# Fitting a helical minibinder to a putative monooxygenase

How does a binder grip a surface with few large side chains to hold? The target is a putative monooxygenase from Thermomonosporaceae, and the site combines helices and a loop in which alanine, glycine and serine lie among charged residues. Small side chains offer little area to bury, while charged groups are costly to take out of water unless they find a partner.

Target sequence: MVRTVLKMRVREGCEGAFEDAWAEAAPKIRAHAGLLGQSLLREKDQPRTYMIMADWETVAHLEAFENSPVRQALSASLTPLREAAQKTILDDVGAREPAAPHGRNAQS

Starting binder, 85 residues: SEEEERDDEYKYSLEEILQAYRLLQRAMRRGAPPRDIRVLMRILMEMMRADREQLIRWWFSGRLSPEQRRLLMEMFRMAAREERQ

All structures and outcomes here are computed, so statements about binding describe predicted interface quality and have not been tested by experiment. Each mutant is made from the best design so far and compared with it. Residues belong to the binder unless identified as the target's.

## 1. Glu15→Met/Arg35→Lys

Glu15→Met/Arg35→Lys is predicted to improve binding, and both substitutions are kept. The starting design cannot be placed reliably on the target, but now Met15, in helix 1, rests against target Gln72 and Ala76. Lys35, in helix 2, has no consistent partner. A flexible, nonpolar methionine suits an alanine surface and is the likelier contributor, although neither change is tested alone.

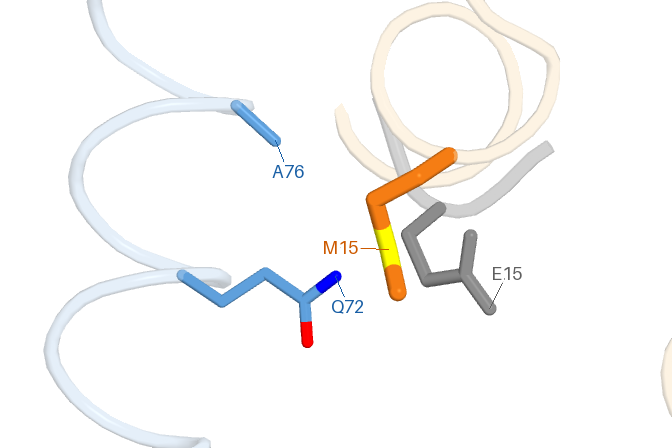
Glu15→Met beside target Gln72 and Ala76, with the old side chain gray, the new one orange and target residues blue. Dashes in these pictures mark polar contacts in a single prediction; the description keeps to bonds found in a majority of the models.

## 2. Glu46→Asp

With Glu46→Asp the modelled interface improves, and the substitution is carried forward. Glu46, in helix 2, forms a salt bridge with target Arg11, which the shorter aspartate gives up. The binder shifts: Gln19 leaves target Ala76 and Val39 leaves target Gly13, while Leu23 settles against target Asp20 and Arg26 and Arg30 form salt bridges to it. The old bridge may have favored a poorer arrangement overall.

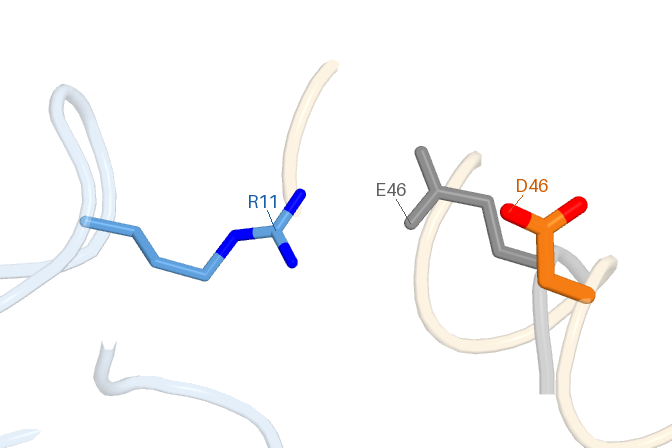
Glu46→Asp with target Arg11.

## 3. Glu16→Ile/Arg22→Pro

Glu16→Ile/Arg22→Pro leaves predicted binding about the same and is not adopted. In helix 1, Ile16 retains glutamate's contact with target Ala76 and also reaches target Pro80. Arg22 only grazes target Glu24, so little contact is lost with Pro22. Proline tends to disrupt helices, and that cost might offset the added packing.

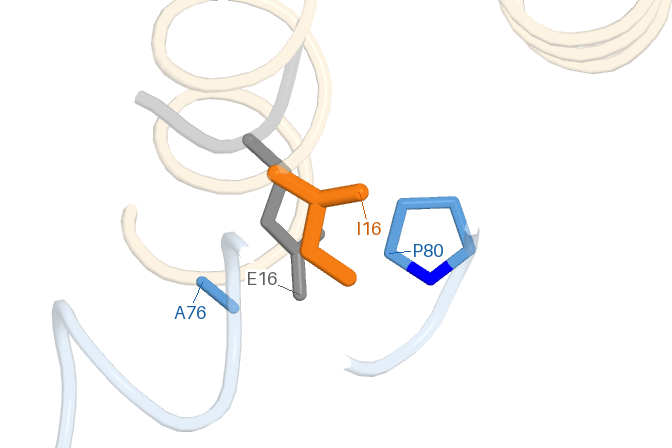
Glu16→Ile near target Ala76 and Pro80.

## 4. Arg30→Leu

The Arg30→Leu mutant is expected to be a much weaker binder and is dropped. Arg30, in helix 1, lies against target Asp20 and pairs with its carboxylate. Leucine cannot complement that charge, and the mutant has no reliable placement. Because the substitution stands alone, it suggests that this salt bridge helps anchor the binder.

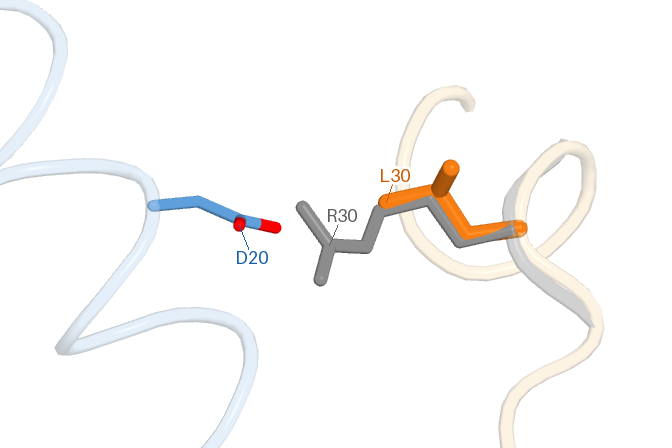
Arg30→Leu laid onto the earlier design's pose, with target Asp20.

## 5. Glu16→Gln/Glu83→Ala

The modelled interaction of the Glu16→Gln/Glu83→Ala mutant is stronger, making it the best design so far. Residue 16 touches target Ala76 before and after, and residue 83, in helix 3, has no lasting contact in either form. The contacts therefore do not explain the gain. Removing negative charge may ease the approach to a site bearing acidic residues.

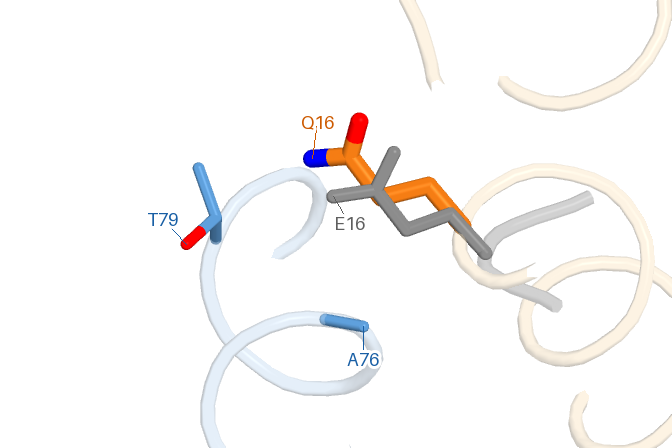
Glu16→Gln alongside target Ala76 and Thr79.

## 6. Arg22→Lys/Leu40→Val

Arg22→Lys/Leu40→Val is predicted to impair binding severely, and neither change stays. In the best design so far, Arg22 has a salt bridge to target Glu24, which lysine fails to maintain. In helix 2, Leu40 sits against target Ala17, which the shorter valine hardly reaches.

Elsewhere, Gln19 gains contacts with target Ala76 and Ser77, but Leu23 leaves target Ser77 and Arg26 moves from target Asp20 to target Glu24. Conservative substitutions can thus rearrange contacts well beyond their own.

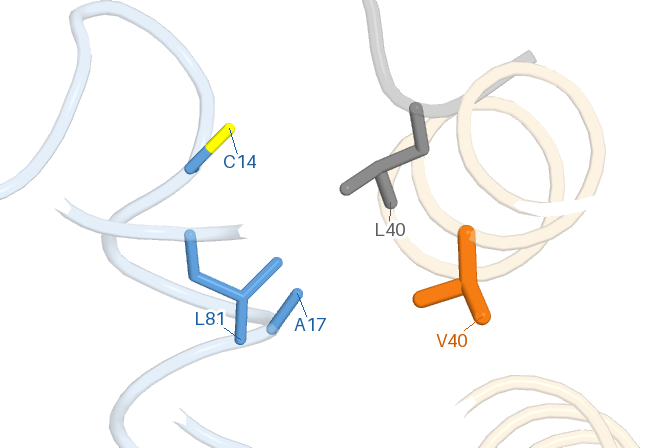
Leu40→Val with target Cys14, Ala17 and Leu81.

## 7. Gln16→Met

With Gln16→Met the modelled interface deteriorates sharply, so glutamine remains. Both side chains lie against target Ala76, leaving no obvious local explanation. Farther along helix 1, however, Arg26 loses its salt bridge to target Asp20. Methionine may subtly alter how the helix sits.

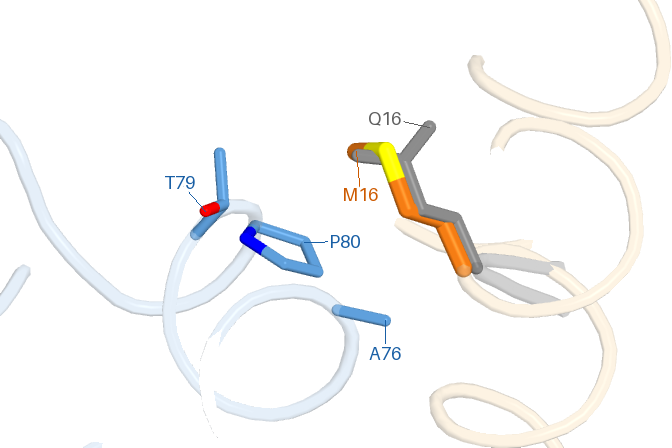
Gln16→Met near target Ala76, Thr79 and Pro80.

## 8. Arg22→Met/Leu23→Thr

Arg22→Met/Leu23→Thr is expected to give a far weaker binder and is set aside. Uncharged Met22 loses the salt bridge to target Glu24. Leu23 fits against target Ala21 and Ser77, whereas Thr23 only brushes target Ala17, Ser77 and Leu81. Packing by Gln19, Arg26 and Arg30 also changes. Lost charge pairing and a smaller, more polar residue 23 could both contribute.

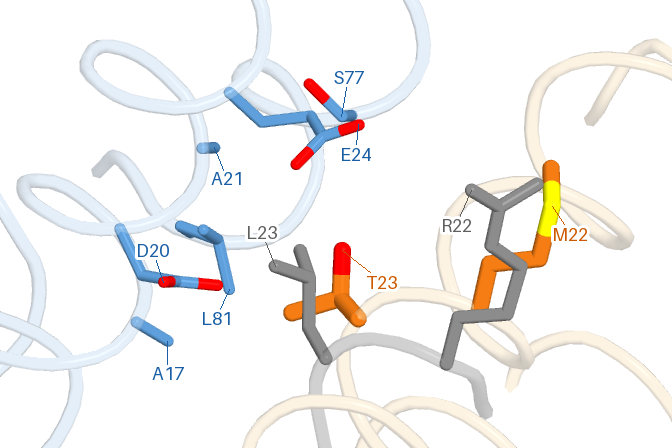
Arg22→Met/Leu23→Thr with target Ala17, Asp20, Ala21, Glu24, Ser77 and Leu81.

## 9. Arg22→Gln/Leu23→Phe

After Arg22→Gln/Leu23→Phe the modelled interaction gets much weaker, and the pair is discarded. No dependable binding arrangement emerges, so only the old contacts offer clues. Glutamine cannot form a salt bridge with target Glu24, and a rigid phenyl ring may not fit where leucine meets target Ala21 and Ser77.

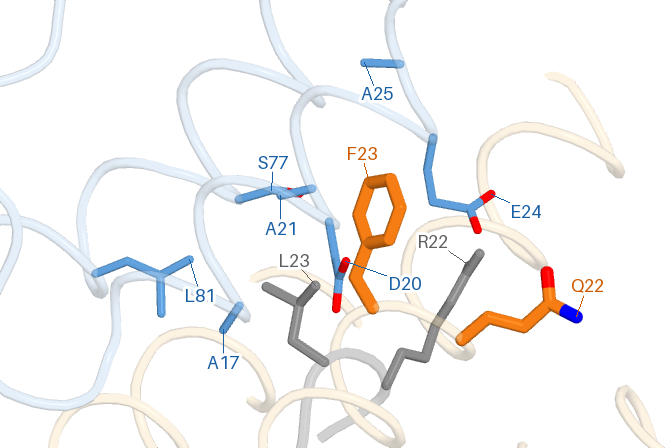
Arg22→Gln/Leu23→Phe with target Ala17, Asp20, Ala21, Glu24, Ala25, Ser77 and Leu81.

## 10. Leu23→Asn/Arg26→Lys

Leu23→Asn/Arg26→Lys is predicted to impair binding greatly and is not retained. Asn23 replaces leucine's packing with hydrogen bonding to target Ser77, including its backbone. Lys26 pairs with target Glu24 in place of target Asp20. New packing by Gln19 on target Ala76 and Ile43 on target Pro80 does not compensate. Polar groups already bond to water, so new hydrogen bonds may yield little net gain.

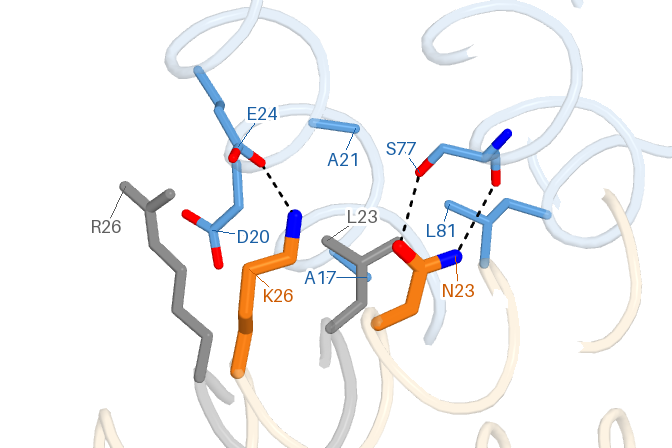
Leu23→Asn/Arg26→Lys with target Ala17, Asp20, Ala21, Glu24, Ser77 and Leu81.

## 11. Lys11→Ala/Val39→Ala

The Lys11→Ala/Val39→Ala mutant is expected to be a stronger binder and becomes the best design so far. Val39, in helix 2, only skims target Glu12 and Cys14, while Ala39 nestles against Gly13 in that target loop. Residue 11 has no persistent contact either way, but neighboring Tyr12 gains packing against target Gln72 and Ala76, and Leu23 loses target Ser77. A smaller residue 39 may let the loop sit closer, though the substitutions' effects cannot be separated.

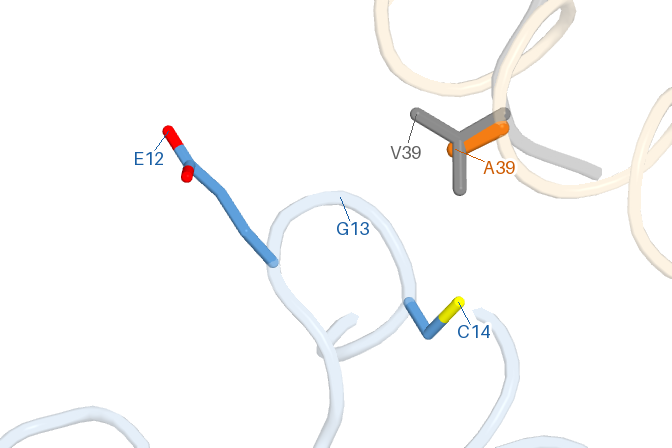
Val39→Ala beside target Glu12, Gly13 and Cys14.

## 12. Gln16→Asn/Arg26→Ala

With Gln16→Asn/Arg26→Ala the modelled interface deteriorates badly, and the mutant is dropped. The binder no longer has a well-defined position. Alanine removes both the charge and the packing that Arg26 offers target Asp20, a plausible cause. Shortening residue 16, which rests on target Ala76, may also matter.

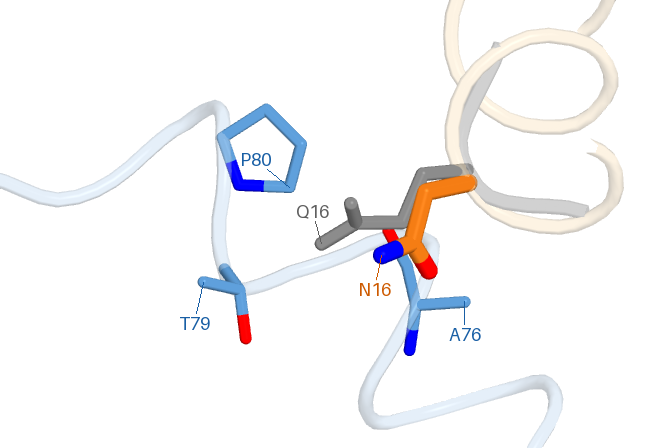
Gln16→Asn superimposed on the earlier design's pose, with target Ala76, Thr79 and Pro80.

## 13. Gln19→Ala

Gln19→Ala leaves the modelled interaction essentially unchanged, so Gln19 stays. Alanine touches target Ser77, as glutamine does. The amide therefore seems dispensable at this helix 1 position, where atoms near the backbone may supply the useful contact.

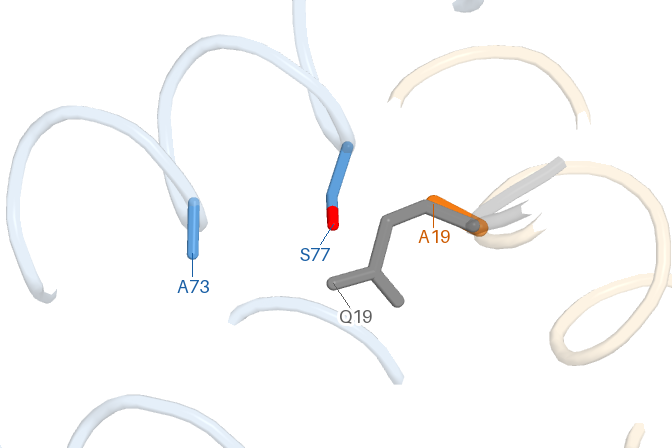
Gln19→Ala near target Ala73 and Ser77.

## 14. Arg26→Leu/Asp36→Leu

Arg26→Leu/Asp36→Leu is expected to make a much weaker binder and is not carried forward. Beforehand, Arg26 pairs with target Asp20 and Asp36, in helix 2, lies against target Gly13. Afterward, the binder cannot be positioned with confidence. Leucine offers the target's carboxylate no partner and may be too bulky beside the loop, so either change could be responsible.

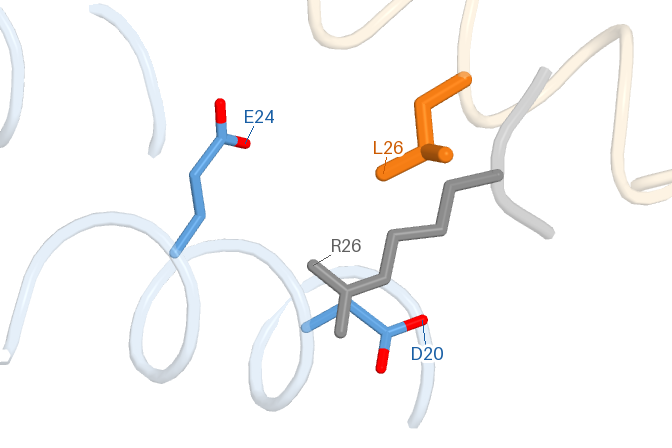
Arg26→Leu with target Asp20 and Glu24.

## 15. Leu23→Ile/Arg26→Lys

With Leu23→Ile/Arg26→Lys the modelled interaction gets far weaker, and both changes are rejected. Leu23 contacts target Asp20 and Ala21, but isoleucine, which branches nearer the backbone, meets target Ser77. Lys26 again pairs with target Glu24 instead of target Asp20. Met15 also loses target Ala73, and Gln19 loses target Ser77. Preserving charge and hydrophobicity appears insufficient when shape changes.

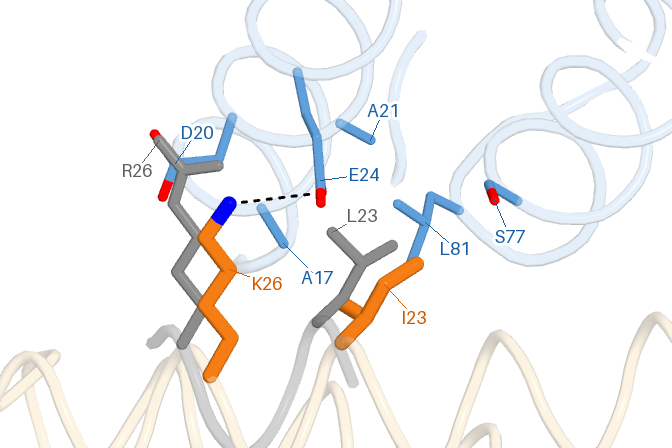
Leu23→Ile/Arg26→Lys with target Ala17, Asp20, Ala21, Glu24, Ser77 and Leu81.

## 16. Tyr12→Phe/Arg30→Phe

Tyr12→Phe/Arg30→Phe is predicted to impair binding heavily and is set aside. Tyr12 lies against target Gln72 and Ala76 and hydrogen-bonds to target Ser75 and the backbone of target Ala76. Phe12 lacks the hydroxyl, Phe30 cannot form a salt bridge with target Asp20, and no trustworthy placement remains. Replacing Arg30 alone is already very damaging in mutant 4, so the hydroxyl's worth is unresolved.

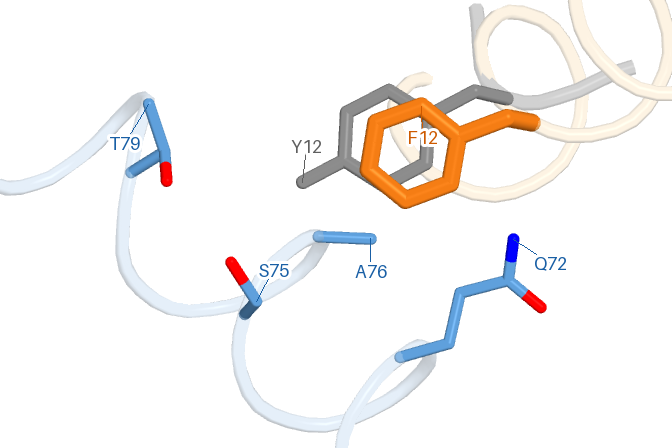
Tyr12→Phe overlaid on the earlier design's pose, with target Gln72, Ser75, Ala76 and Thr79.

## 17. Leu40→Phe

Leu40→Phe makes the modelled interface deteriorate drastically, so leucine is kept. Leu40 fits against target Cys14 and Ala17, whereas the mutant finds no convincing position. The ring is probably too large or rigid for this spot. Valine's marginal contact in mutant 6, although accompanied by another change, also suggests a narrow tolerance for size.

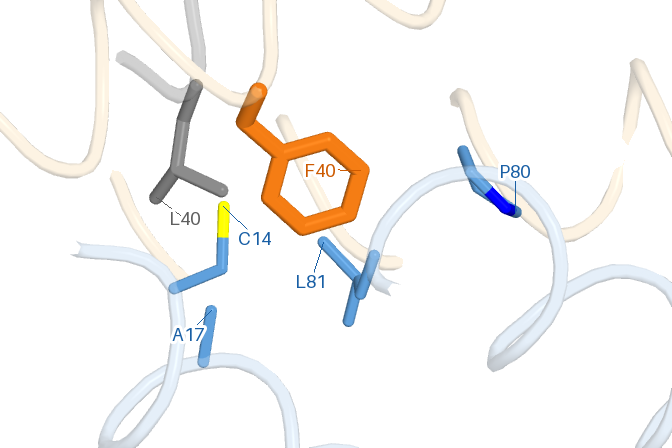
Leu40→Phe with target Cys14, Ala17, Pro80 and Leu81.

## 18. Met15→Gln/Leu23→Ala

The Met15→Gln/Leu23→Ala mutant is expected to be a far weaker binder and is not kept. Met15 spans target Gln72, Ala73 and Ala76, of which polar Gln15 retains only Ala76. Ala23 loses leucine's hold on target Asp20 and Ala21. Tyr12 and Arg26 lose their packing too, suggesting that reduced nonpolar contact loosens much of helix 1.

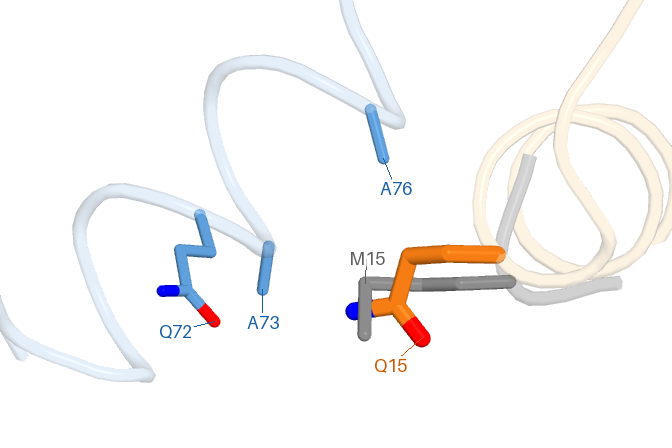
Met15→Gln beside target Gln72, Ala73 and Ala76.

## The resulting design

The best design overall is mutant 11, which carries Lys11→Ala/Glu15→Met/Glu16→Gln/Arg35→Lys/Val39→Ala/Glu46→Asp/Glu83→Ala. It is expected to be a much stronger binder than the starting design, and its interface is predicted with confidence.

Final sequence: SEEEERDDEYAYSLMQILQAYRLLQRAMRRGAPPKDIRALMRILMDMMRADREQLIRWWFSGRLSPEQRRLLMEMFRMAAREARQ

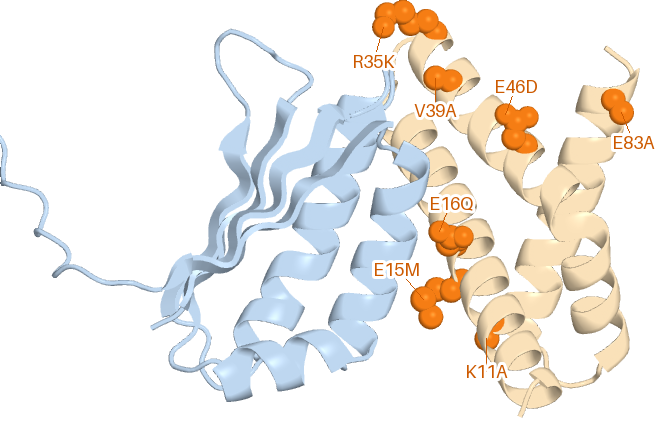
The whole final complex, with the target pale blue, the binder pale orange and side chains that differ from the start as orange spheres.

## What this target wants from a binder

The predictions favor a helix that combines close packing with well-placed positive charge. Arg26 and Arg30 pair with target Asp20, and Leu23 packs beside them on target Asp20 and Ala21. Toward the other end, aromatic Tyr12, nonpolar Met15 and neutral Gln16 gather around target Ala76, with the tyrosine adding hydrogen bonds. Position 19 accepts glutamine or alanine.

On helix 2, the favored arrangement has Asp36 and small Ala39 against target Gly13, and medium-sized Leu40 against target Cys14 and Ala17. Met47 touches target Pro80, though its importance is untested. At position 46, aspartate is preferred even though glutamate can reach target Arg11.

The predictions argue most directly against methionine at 16, leucine at 30 and phenylalanine at 40. They also discourage replacing Leu23 or Arg26, even with isoleucine or lysine respectively, and giving up an established bridge between Arg22 and target Glu24, although that evidence comes entirely from paired substitutions.